Mutations in a minibinder against a Corynebacterium cell division protein

An arginine projects from a target helix near the middle of the binding site, with a leucine and a valine on the following turns. The target is a cell division protein from Corynebacterium, and the binder is a helical minibinder of 94 residues. All structures and effects described here are predicted, and none is measured.

Target sequence: MEPLNPVQIERDLRETNQRIYKGVEIVSKRYAEFLKAKSEYEDAQAHALLAAEGSIKDKEAQATIATKESRDARDVADAAYRRAKDLLRAVEGEQSALQTISAGIRQAYAGAHHGTP

Starting binder sequence: MEELKEKIREIVEKHLAKAEKIDSSKDNLIIFDVNTELDELVTLENAIDVLKAAYEILSEEAEKATPPKKALIKRIAASIARQLKPYIKFQKSR

Each round mutates the current lead, meaning the best binder design so far. Round 1 changes Leu29 to Ala in helix 2, where the leucine rests against target Arg19 and Glu94. The predicted consequence for complex formation is essentially no difference, and the mutation is not kept. Alanine only grazes target Arg19, suggesting that the larger side chain adds little in this pose.

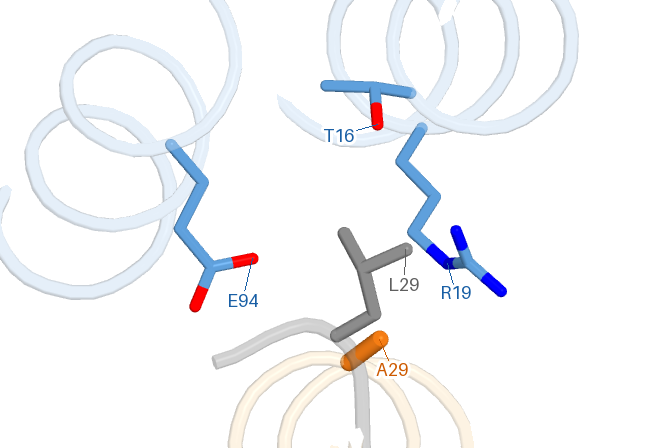
Leu29 to Ala, with the old side chain in gray, the new one in orange, and target Thr16, Arg19 and Glu94 in blue. In every panel, a dashed line is a polar contact in that particular model; some don't hold up in repeat predictions, and the text doesn't count them.

Round 2 changes Asn35 to Asp and Asp39 to Pro, both in helix 2. Asn35 hydrogen-bonds to target Arg83 and touches target Leu87, while Asp39 forms salt bridges with target Arg30 and Arg83. As a result of the pair, predicted affinity falls, and the current lead stands. No reliable binding pose emerges. Proline removes the charge and may distort the helix, although its effect is not isolated.

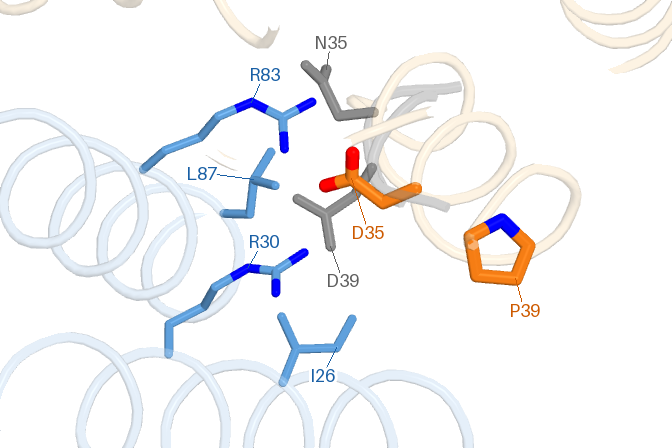
Asn35 to Asp and Asp39 to Pro, with target Ile26, Arg30, Arg83 and Leu87.

Round 3 changes Pro86 to Tyr in helix 4, where the proline just brushes target Ala79. Against the current lead, the mutation is predicted to leave binding about the same, and it is set aside. The tyrosine finds no lasting partner on the target, which may explain why its ring adds nothing.

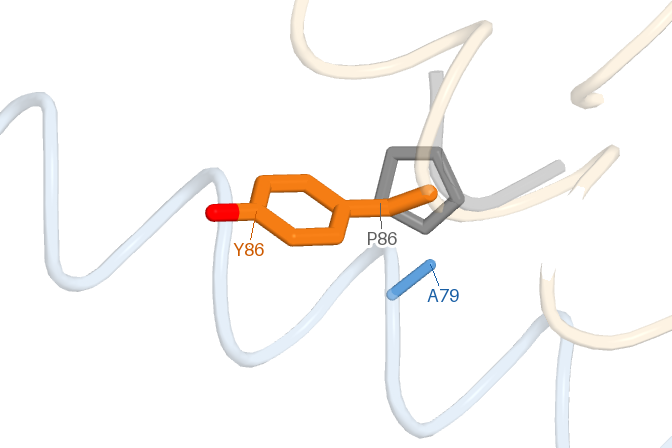
Pro86 to Tyr, with target Ala79.

Round 4 changes Leu38 to Asp in helix 2 and Pro86 to Trp. The old residues make only glancing contact with target Arg83 and Ala79, respectively. The predicted consequence for complex formation is a loss, so neither mutation is kept. The variant cannot be placed with confidence. A charge replacing leucine could disturb the binder's own packing, or tryptophan could crowd the interface.

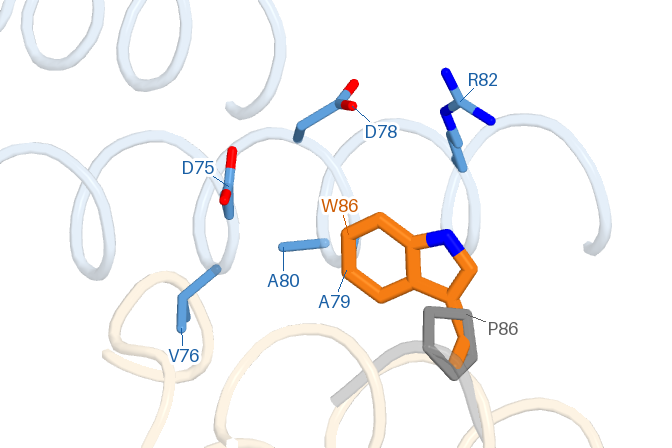
Pro86 to Trp, with target Asp75, Val76, Ala79 and Arg82.

Round 5 changes Lys26 to His in a loop and Phe32 to Asp in helix 2. Lys26 forms a salt bridge with target Asp12, and Phe32 lies against target Arg19, Gly23, Leu87 and Val91. As a result of these mutations, computed affinity drops, and both are discarded. The pose becomes uncertain, plausibly because a carboxylate is ill suited to the largely nonpolar patch that the ring covered, though His26 may contribute.

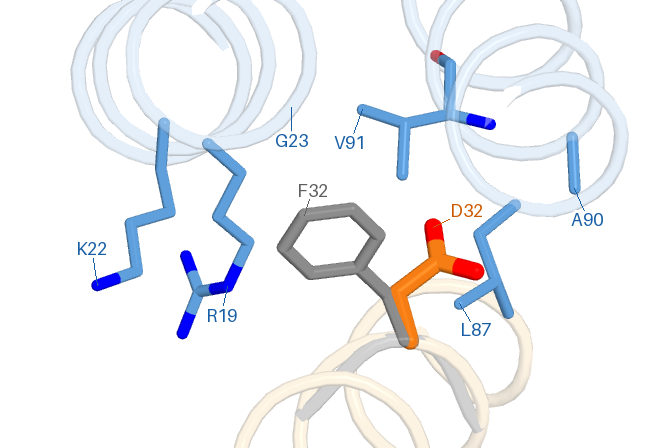
Phe32 to Asp, with target Arg19, Gly23, Leu87 and Val91.

Round 6 changes Asn28 to Tyr and Asp33 to Val in helix 2. Asn28 hydrogen-bonds to target Glu94, and Asp33 pairs with target Arg19. Against the current lead, the variant is predicted to be a far poorer binder and is dropped. It has no dependable pose. Replacing two matched polar side chains at once is a likely cause, but their shares cannot be separated.

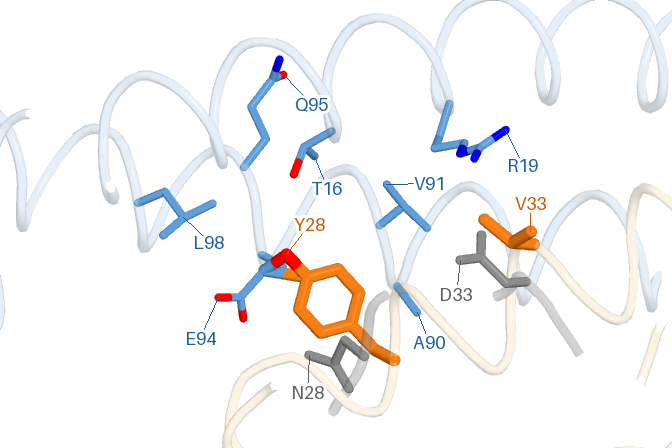
Asn28 to Tyr and Asp33 to Val, with target Arg19, Ala90, Val91 and Glu94.

Round 7 changes Lys26 to Phe and Asn35 to Asp, replacing the partner of target Asp12 and a partner of target Arg83 and Leu87. The predicted consequence for complex formation is a gain, and this variant becomes the current lead. The pose shifts, with Phe26 resting on target Leu98 and Asp35 forming a salt bridge with target Arg83, which binder Asp39 gives up. Binder Leu29, Pro86 and Lys89 gain contacts with target Val91, Val76 and Asp72, respectively. Both the nonpolar packing and the new charge pair may help.

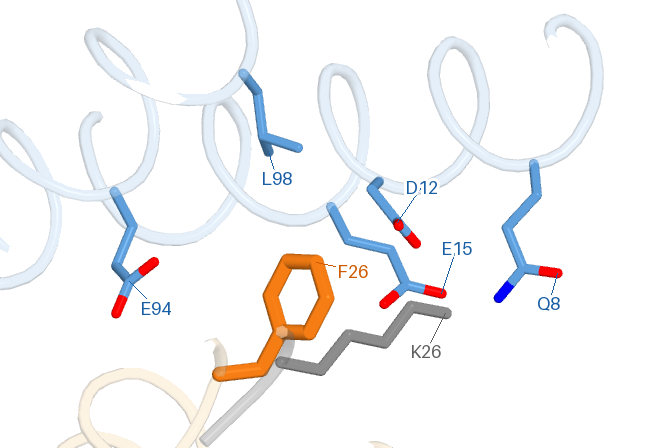
Lys26 to Phe, with target Asp12, Glu94 and Leu98.

Round 8 changes Leu44 to Pro in a loop, where the leucine now only skims target Val76. As a result, predicted affinity declines, and leucine stays. Proline makes no stable target contact, while binder Lys89 loses its salt bridge with target Asp72 and binder Phe90 leaves target Ala73. A stiffer loop may alter how helix 4 meets the target.

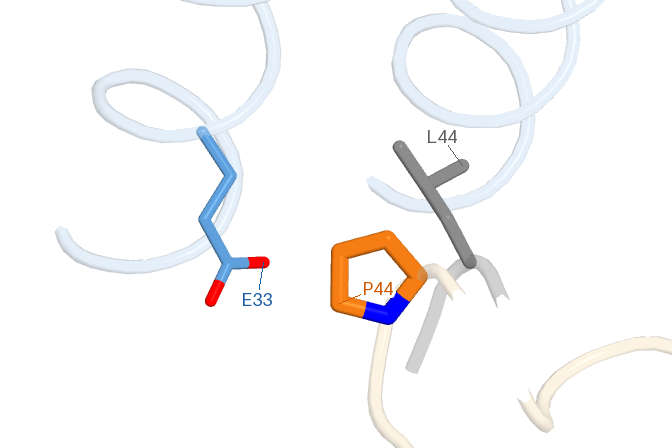
Leu44 to Pro, with target Glu33.

Round 9 changes Phe90 to Asn in helix 4, where the ring lies across target Glu69, Asp72 and Ala73. Against the current lead, this mutation is predicted to leave a much poorer binder, and it is rejected. No convincing pose remains, suggesting that this end of the interface depends on a broad packing surface that a small amide cannot supply.

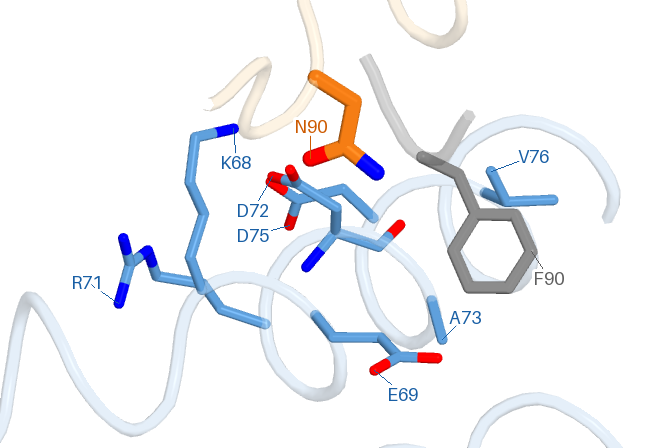
Phe90 to Asn, with target Glu69, Asp72, Ala73 and Val76.

Round 10 changes Asp35 to Met and Thr36 to Glu in helix 2. Asp35 contacts target Arg83 and Leu87, and Thr36 sits against target Ile26. The predicted consequence for complex formation is a large loss, and the current lead is retained. The binding pose is unresolved. Methionine gives up a salt bridge, and glutamate brings a longer, charged side chain to a nonpolar neighbor, so either could be responsible.

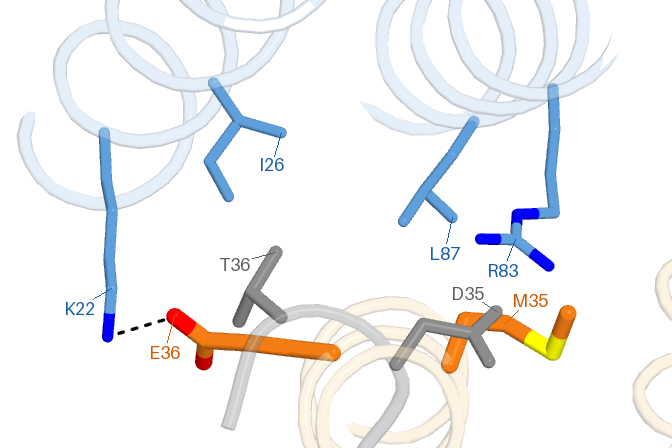
Asp35 to Met and Thr36 to Glu, with target Lys22, Ile26, Arg83 and Leu87.

Round 11 changes Ile31 to Trp in helix 2 and Tyr87 to Leu in helix 4. Ile31 lightly contacts target Arg83 and Leu87, while Tyr87 leans on target Val76. As a result of the pair, modelled affinity falls sharply, and neither mutation is carried forward. The variant has no reliable placement, perhaps through crowding at position 31, loss of the ring at position 87, or both.

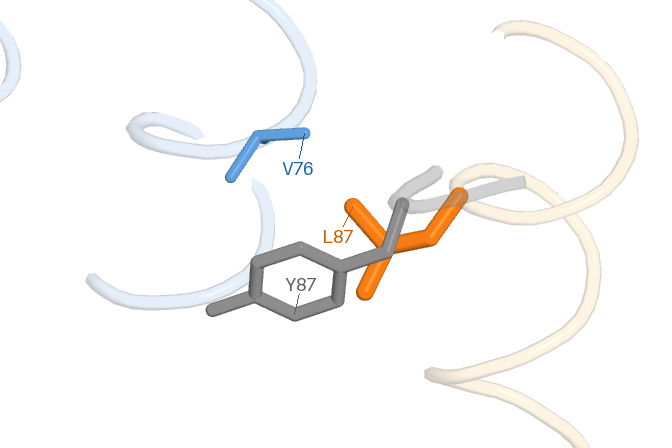
Tyr87 to Leu, with target Val76.

Round 12 changes Gln83 to Ala and Phe90 to Tyr in helix 4. Binder Gln83 now scarcely reaches target Arg83, and Phe90 covers target Glu69, Asp72 and Ala73. Against the current lead, the pair is predicted to give a better binder, and both mutations are adopted. Ala83 fits against target Arg83. Tyr90 preserves the ring contacts, reaches target Val76 and hydrogen-bonds to target Glu69. Backbone hydrogen bonds also link binder Asn28 to target Glu94 and binder Ser79 to target Arg83. A closer fit and the added hydroxyl are both plausible contributors.

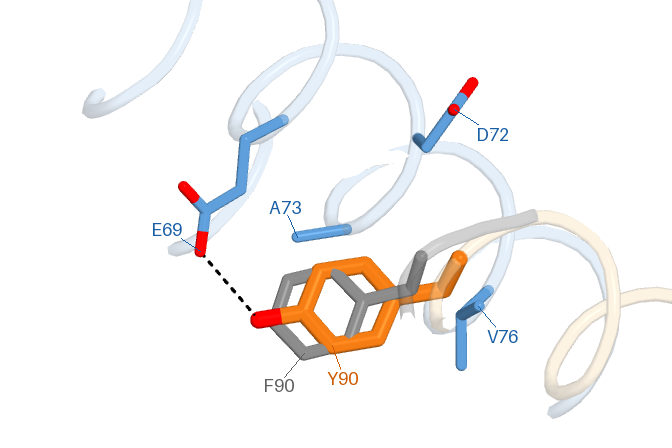
Phe90 to Tyr, with target Glu69, Asp72, Ala73 and Val76.

Round 13 changes Lys70 to Ala at a helix 4 position with no persistent target contact. The predicted consequence for complex formation is no real difference, and lysine stays. Alanine makes no steady contact either, as expected outside the interface.

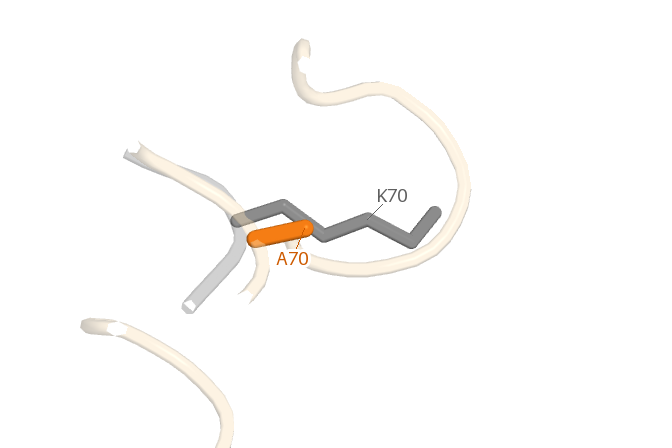
Lys70 to Ala, with no target residue near enough to show.

Round 14 changes Ile48 to Val and Lys52 to Gln in helix 3, where neither old residue steadily engages the target. As a result of these mutations, predicted affinity rises, and the variant becomes the current lead. The new residues also stay off the target, and binder Ser93 loses contact with target Glu69. The contacts do not explain this gain.

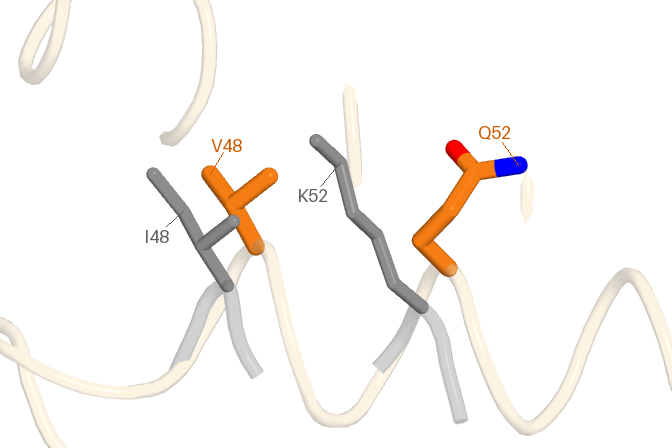
Ile48 to Val and Lys52 to Gln, with no target residue near enough to show.

Round 15 changes Asp35 to Trp, where the aspartate pairs with target Arg83 and touches target Leu87. Against the current lead, the mutation is predicted to give a better binder, and it is kept. Tryptophan lies against both target residues. Binder Asp39 switches its salt bridge from target Arg30 to Arg83, and binder Thr36 gains contact with target Lys22, although binder Ala83 leaves target Arg83. The broad indole probably improves packing while Asp39 takes over the charge pairing.

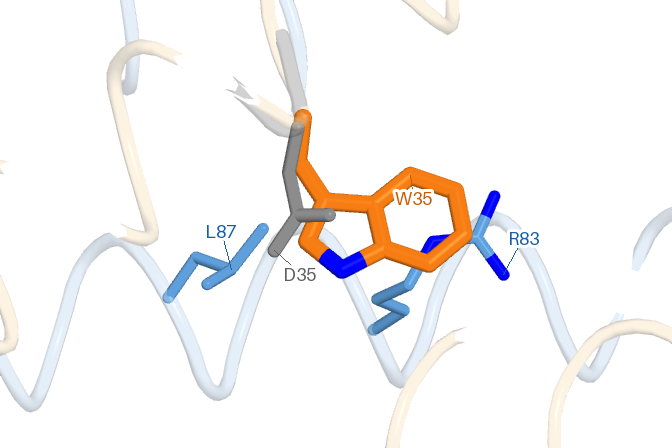
Asp35 to Trp, with target Arg83 and Leu87.

Round 16 changes Pro86 to Tyr and Tyr87 to Gly, replacing two residues that rest on target Val76. The predicted consequence for complex formation is a large loss, and both mutations are discarded. No trustworthy pose is found. Glycine is the likelier cause, since it removes a ring and weakens helices, but the earlier tolerance of Tyr86 predates the shift in pose.

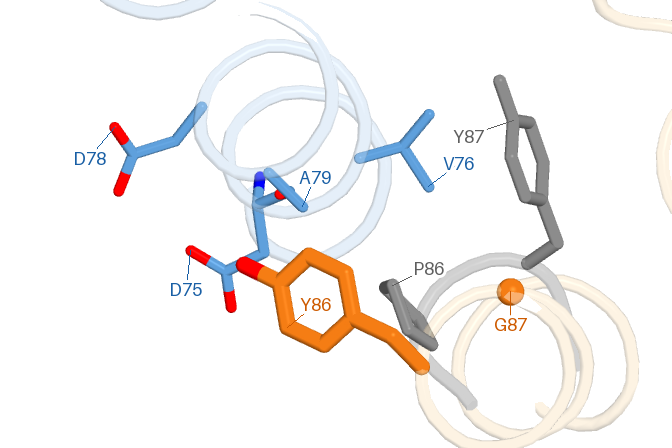
Pro86 to Tyr and Tyr87 to Gly, with target Asp75, Val76, Asp78 and Ala79.

The best design overall comes from round 15. It carries Lys26 to Phe, Asn35 to Trp, Ile48 to Val, Lys52 to Gln, Gln83 to Ala and Phe90 to Tyr. Its interface is modelled with confidence, and it is predicted to bind far better than the starting design.

Final binder sequence: MEELKEKIREIVEKHLAKAEKIDSSFDNLIIFDVWTELDELVTLENAVDVLQAAYEILSEEAEKATPPKKALIKRIAASIARALKPYIKYQKSR

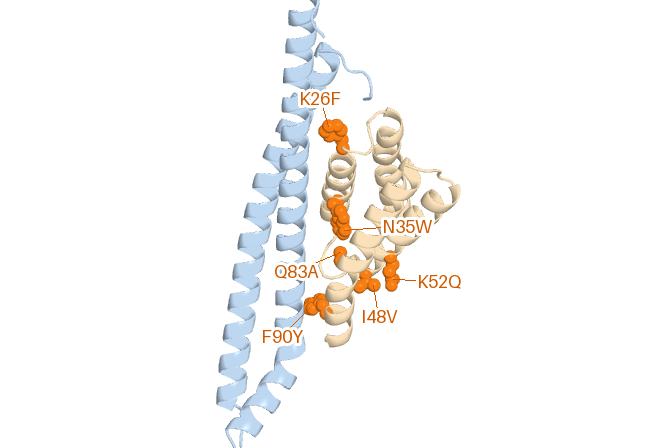
The final complex, with the target in pale blue, the binder in pale orange and the side chains that differ from the start as orange spheres.

The predictions favor a binder that lays aromatic side chains along the target's helical surface. The clearest cases are Trp35, against target Arg83 and Leu87, and Phe or Tyr at position 90, across target Glu69, Asp72 and Ala73. Paired mutations give less direct support for Phe26 near target Leu98, Phe32 over target Leu87 and Val91, and Tyr87 on target Val76. Around these rings, the favored design keeps complementary polar groups, with binder Asn28, Asp33, Asp39 and Lys89 meeting target Glu94, Arg19, Arg83 and Asp72, respectively.

The predictions disfavor a small polar residue at binder position 90 and proline at 44. With less certainty, because each came with a second mutation, they also disfavor acidic residues at 32, 36 and 38, proline at 39, tryptophan at 31, replacement of the polar partners at 28 and 33, and removal of the ring at 87.